# Mutating a nanobody against the Leptospira protein LBJ_1240

The target is LBJ_1240, a small UPF0235 family protein from Leptospira borgpetersenii serovar Hardjo-bovis, and the binder is a nanobody (VHH) of 114 residues. All structures and outcomes described here are computed by a model, and none has been measured.

Target sequence: MKFTVRVKPNSKKIFFRKEEDGSVTIAVREPALEGKANEAVIETISREMKIPKRKIRIVSGEKGKKKTIEIDP

Starting nanobody: QVQLVESGGGLVQAGGSLRLSCAASGSISDFHNMGWYRQAPGKQRELVAAIYAGILTLYADSVKGRFTLSRDNAKNTVYLQMNSLKPEDTAVYYCNVKTDREYWGQGTQVTVSS

Predicted starting complex, target first:
């Protein structure tokens, strides 16, 4: 299963929010450097959606603010 | 303590429709992660559709466009409307609620005949 998120790096608050356009915003404390934000995104999804991290992958958009997430069945 | 009350399973011809219901109740009022899994004989249990974090609804690719998950927030109830049913949808369907623990319903059989 796949869905798209927008990532807000360097945030003072961690949150998981649906926007009015139907997209999901994930805010993380980590900077957008070299996978640090990406690892924090996976951790946030795991916590908020109650899904083990091993079932969560970023399948596109690793460098950008818009990322495609895949959840294993 | 969380109680899950499932209903709506049965036998239907291919192309037909069924609506599953799952109501969650109990001492925990935070039911933001609710959905449906299914298990066919000899296969692993798989996610069908779920609402995550109270805001994000996801579907398995095999059911997109045919199944619709909806929620009555006041009743902590999810509904799975299953349209255009196929024989490969035959399985036991389980309601699932995730909090700090994971809760499962007893399962309801859905059988789709040719």

Residues are numbered sequentially along each chain, not by an antibody scheme. The site on the target combines a largely hydrophobic strand surface (M1, F3, F16, K18, V24 and I71), the end of a helix (R47, E48 and M49), and the loop residues K50, I51 and P73.

The nanobody lays CDR2 across the strands and helix end, with framework L47 against target M1. From CDR1, N33 meets target M49, and from CDR3, K98 and D100 meet target K50. Each variant is made from the best design so far and compared with it.

## Variant 1: I55V

In CDR2, I55 lies against target F16, R17 and K18 and makes a backbone hydrogen bond to K18. Shortening it to valine leaves predicted binding essentially unchanged, and the starting design is kept.

V55 still touches F16 and K18, though the R17 contact and the hydrogen bond are gone. The smaller branched side chain apparently covers enough of this surface.

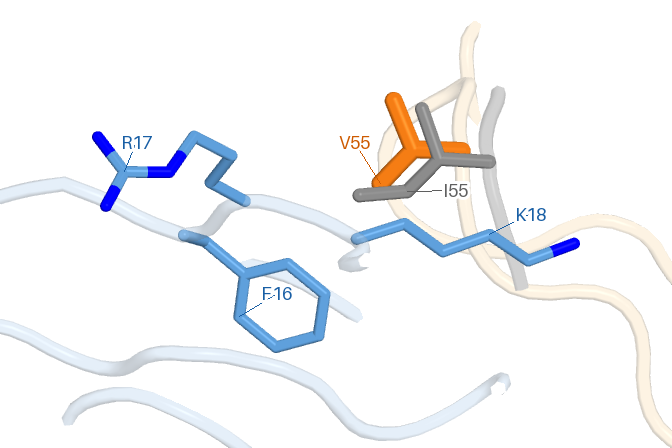
I55V beside target F16, R17 and K18, with the old side chain gray, the new one orange and target residues blue. In every panel, a dashed line is a polar contact in that particular model; the discussion ignores those that don't recur across predictions.

## Variant 2: L56I

The next CDR2 residue, L56, rests on target F3 and M49. With isoleucine here, predicted binding is about the same, so leucine stays.

I56 keeps F3 and exchanges M49 for target F16 and V24, while binder A53 gains a contact with target E48. One set of greasy contacts seems to substitute for another.

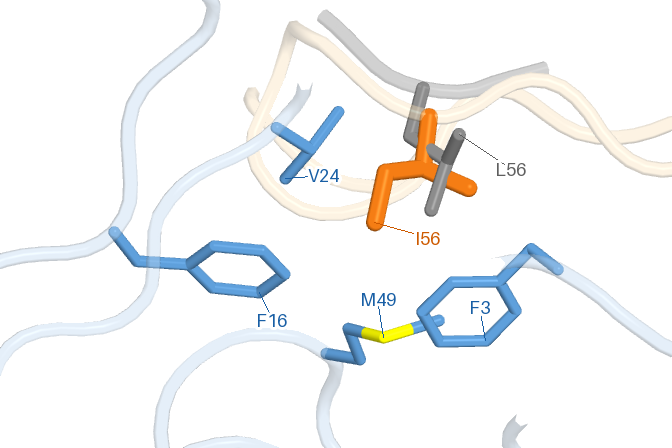
L56I with target F3, F16, V24 and M49.

## Variant 3: Y52S

The ring of Y52, also in CDR2, sits against target M49 and I51. The serine variant is a far poorer predicted binder and is discarded.

The model cannot place it reliably on the target, so there are no new contacts to read. Serine probably leaves bare two hydrophobic side chains that the ring covered.

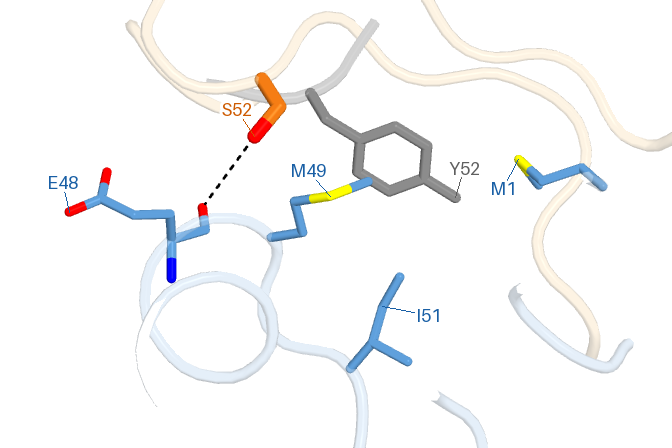
Y52S with target M1, E48, M49 and I51.

## Variant 4: Y52W, A53Y and T99Q

Three side chains grow: Y52, on target M49 and I51; A53, on target F16; and T99 in CDR3, which only grazes target K50. The combination is expected to hurt binding and is dropped.

Its position on the target is uncertain. Two bulky neighboring rings may crowd the interface, but no single mutation can be blamed.

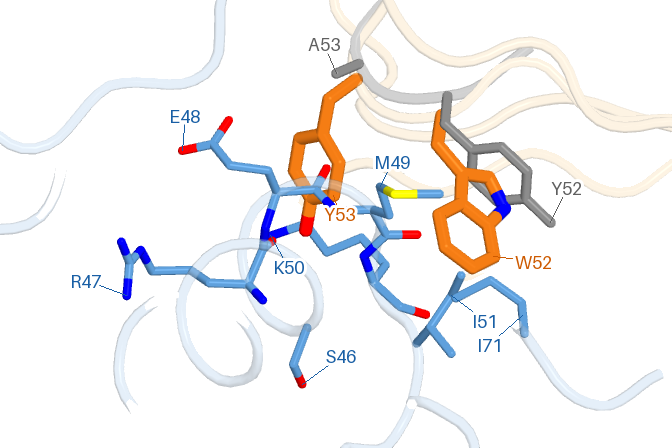
Y52W and A53Y, laid onto the earlier design's pose, with target residues including E48, M49, K50 and I51.

## Variant 5: A53G, L58P and D100H

Before mutation, A53 touches target F16, L58 in CDR2 covers target M1 and F3, and D100 forms a salt bridge with target K50. Predicted binding is sharply reduced, and none of the mutations is retained.

No dependable complex emerges. Glycine removes a methyl group, proline can distort the backbone, and histidine gives up the negative charge. Any of these could contribute.

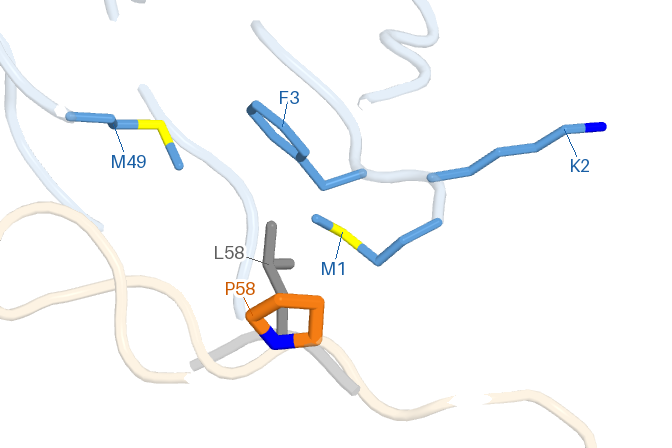
L58P with target M1, K2, F3 and M49.

## Variant 6: N33D, L56W and T99Y

Here the mutations replace N33, which touches target M49; L56, on target F3 and M49; and T99, at the fringe of target K50. The variant is predicted to bind much more weakly and is set aside.

Again the binding arrangement is unresolved. Tryptophan may be too large for position 56, or aspartate may sit badly near the target's helix end and acidic E48, but the causes cannot be separated.

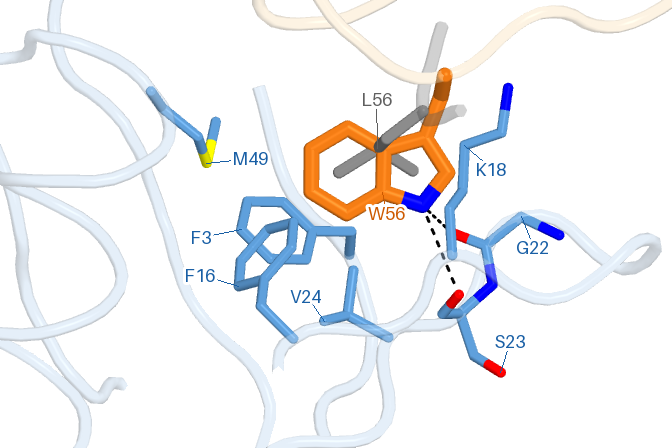
L56W with target residues including F3, F16, V24 and M49.

## Variant 7: K98Y

In CDR3, K98 lies alongside target K50. Tyrosine makes little difference to predicted binding, and lysine remains.

The nanobody shifts, leaving Y98 only brushing target K50 and P52. In CDR1, H32 now meets K50, and N33 hydrogen bonds to the target backbone at M49 and K50. Meanwhile, binder A53 and I55 lose target F16 and R17, respectively. The gains and losses appear to cancel.

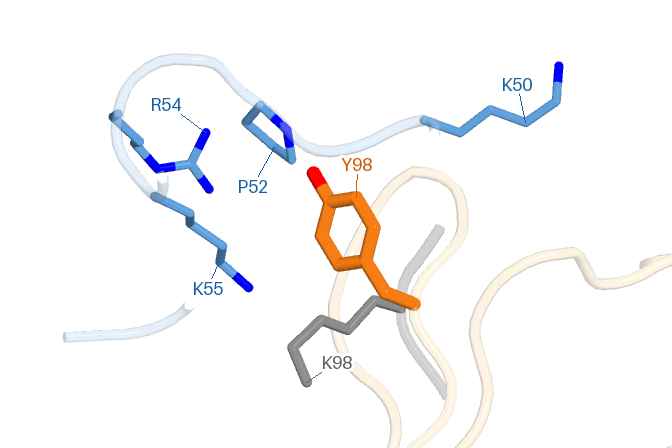
K98Y, with the old binder laid onto the new pose, near target K50, P52, R54 and K55.

## Variant 8: Y52I

This mutation puts an aliphatic side chain where Y52 meets target M49 and I51. It is expected to hurt binding severely, so tyrosine stays.

The model finds no trustworthy placement. Since isoleucine is hydrophobic, greasiness alone seems insufficient, and the reach and flat face of a ring probably matter.

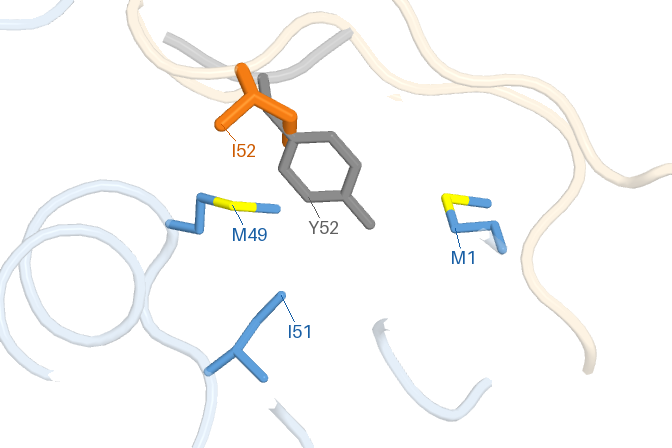
Y52I with target M1, M49 and I51.

## Variant 9: L56G, L58I and T99N

L56 contacts target F3 and M49, L58 contacts target M1 and F3, and T99 skims target K50. Changing all three gives a poorer predicted binder, which is not kept.

Its contacts cannot be assigned with confidence. Removing the side chain at 56 plausibly opens a gap over F3, although the other mutations may share responsibility.

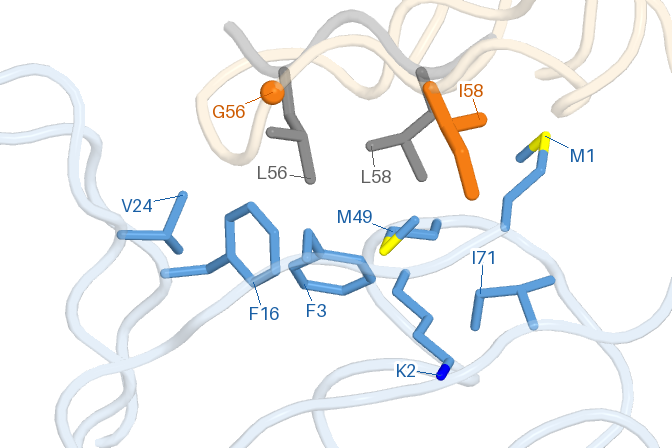
L58I and L56G, laid onto the earlier design's pose, with target residues including M1, F3, V24 and M49.

## Variant 10: T99N

Now T99, with its marginal contact to target K50, is mutated alone. Predicted binding is effectively unchanged, and the starting design remains the best design so far.

N99 is just as peripheral. This suggests that the loss in variant 9 comes mainly from one or both leucine mutations.

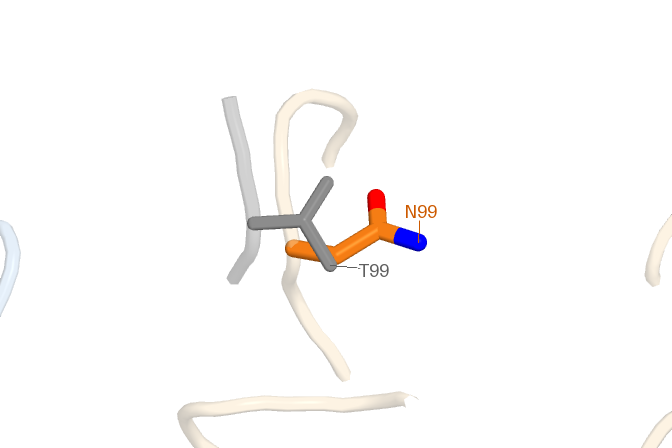
T99N, with no target residue close enough to be drawn.

## Variant 11: Y52F

Phenylalanine removes only the hydroxyl from the Y52 ring that lies on target M49 and I51. Predicted binding is improved, and this becomes the best design so far.

F52 keeps both contacts, and binder A53 gains one with target E48. A likely explanation is that the ring preserves the shape that serine and isoleucine lack, without bringing a polar group into hydrophobic surroundings.

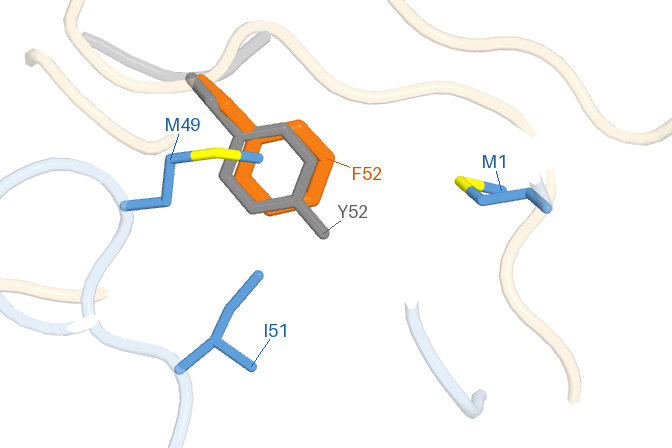
Y52F with target M1, M49 and I51.

## Variant 12: Y59R

At the end of CDR2, Y59 makes only glancing contact with target M1. Arginine is expected neither to help nor to hurt, and the Y52F design is retained.

R59 touches M1 just as lightly, which probably explains why so different a side chain is tolerated.

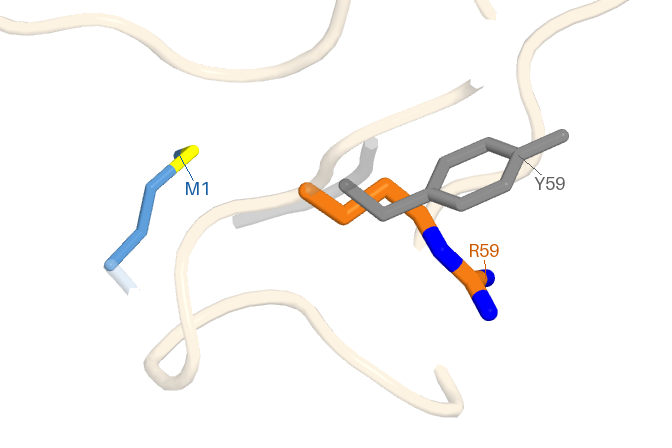
Y59R beside target M1.

## Variant 13: G54K

G54 in CDR2 has no lasting contact with the target. The lysine variant is predicted to bind more tightly, so G54K joins Y52F in the best design so far.

K54 has no lasting contact either, and the differences lie elsewhere. Binder H32 gains a hydrogen bond to the target E48 backbone and a contact with target K50. N33 trades its packing against target M49 for a hydrogen bond to that residue's backbone, while A53 loosens from target F16 and E48. Replacing flexible glycine may reshape CDR2 and let CDR1 settle on the helix end, but the contacts do not establish a cause.

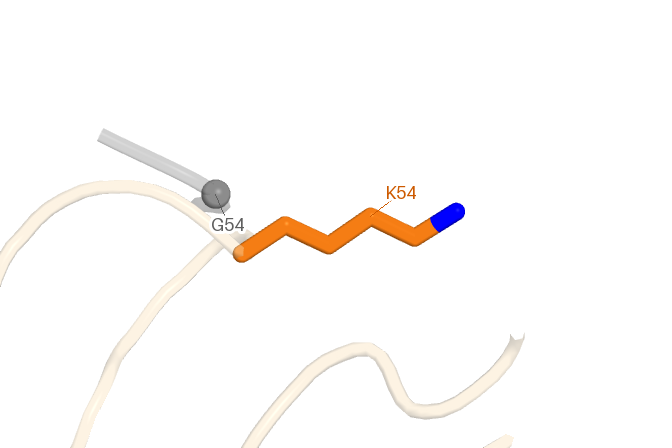
G54K, with no target residue close enough to be drawn.

## Variant 14: N33T, L58Y and Y59F

N33 now hydrogen bonds to the target M49 backbone, L58 covers target M1 and F3, and Y59 grazes M1. Together, the three mutations greatly reduce predicted binding, and they are rejected.

The model settles on no reliable complex. Threonine may miss the hydrogen bond, or tyrosine may overfill the space at 58, but neither is tested alone.

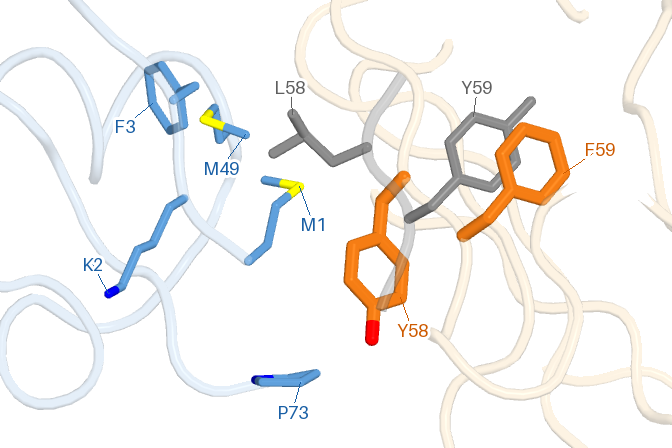
L58Y and Y59F with target M1, K2, F3, M49 and P73.

## Variant 15: A53V

In the best design so far, A53 only lightly touches target F16 and E48. With valine, the nanobody is predicted to bind more weakly, so alanine stays.

V53 presses more fully against both residues, yet binder H32 and K98 lose hydrogen bonds to the target backbone at E48 and K50, and L56 loses target V24. The extra bulk may act as a wedge, improving local contact at the expense of the wider interface.

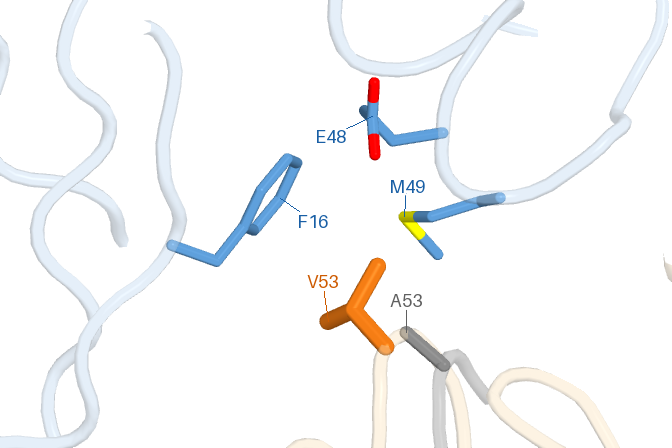
A53V with target F16, E48 and M49.

## Variant 16: F52E

Glutamate replaces the F52 ring on target M49 and I51. The result is a much poorer predicted binder, and phenylalanine is kept.

No convincing placement is found. Losing the ring and putting a charge against hydrophobic side chains are both likely to be costly.

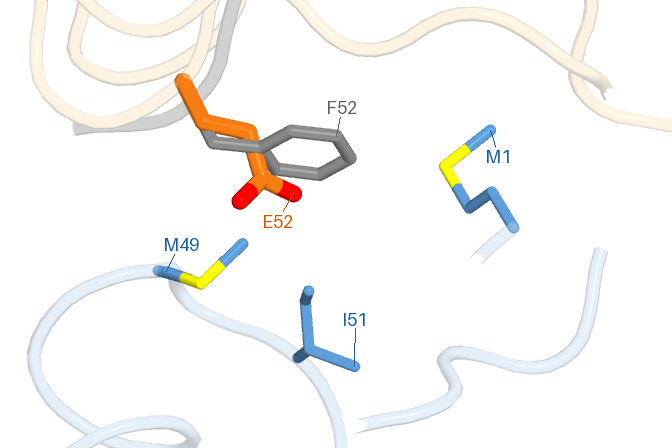
F52E, laid onto the earlier design's pose, with target M1, M49 and I51.

## Variant 17: I55V, Y59R and T99G

At this stage I55 rests on target F16, while Y59 and T99 just reach target M1 and K50, respectively. The combination is expected to help binding, and all three mutations are carried forward.

V55 touches target F16 and K18, whereas R59 and G99 remain peripheral. Binder F52 gains target P73, A53 regains F16, and H32 lies against target E48 instead of hydrogen bonding to its backbone. I55V and Y59R were each neutral in earlier designs, and T99G is never tested alone, so credit belongs to the set, perhaps through a small overall reseating.

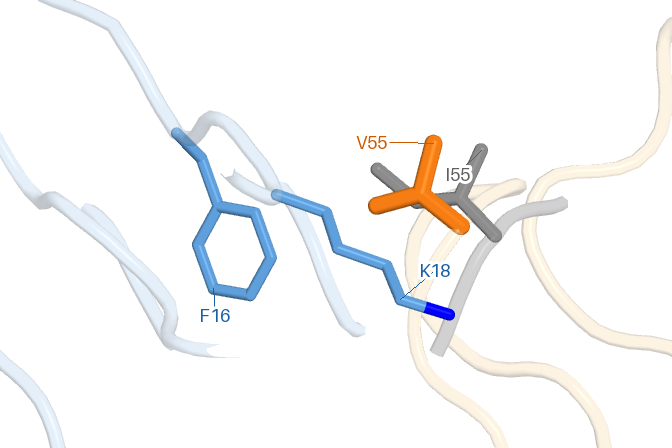
I55V with target F16 and K18.

## The resulting design

Variant 17 is the best design overall, carrying Y52F, G54K, I55V, Y59R and T99G. It is predicted to bind far more tightly than the starting nanobody, although confidence in the modelled interface is only moderate.

Final nanobody: QVQLVESGGGLVQAGGSLRLSCAASGSISDFHNMGWYRQAPGKQRELVAAIFAKVLTLRADSVKGRFTLSRDNAKNTVYLQMNSLKPEDTAVYYCNVKGDREYWGQGTQVTVSS

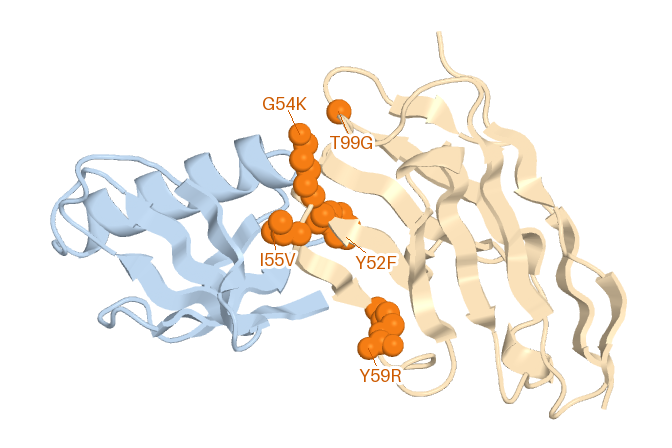
The whole final complex, with the target pale blue, the binder pale orange and side chains that differ from the start as orange spheres.

## What this target wants from a binder

The predictions favor a hydrophobic CDR2 surface of closely matched size. The clearest requirement is an aromatic ring at binder position 52, best supplied by phenylalanine against target M49, I51 and P73. Beside it, small alanine suits position 53, and valine or isoleucine at 55 covers target F16. Medium aliphatic side chains fit the rest: L56 on target F3, V24 and M49, L58 on M1 and F3, and L47 on M1 and P73.

Polar contacts border this patch. Binder N33 hydrogen bonds to the target M49 backbone, H32 lies against target E48 and K50, and K98 and D100 engage K50 through a backbone hydrogen bond and a salt bridge. Their individual importance is less certain, and position 98 also accepts tyrosine. Lysine is favored over glycine at 54, apparently indirectly, while 59 and 99 tolerate the single substitutions tried.

The predictions argue against small, branched aliphatic or acidic residues at 52, and against extra bulk at 53. Variants that put glycine or tryptophan at 56, or alter N33, L58 or D100, also fare poorly, though that evidence comes only from combined mutations.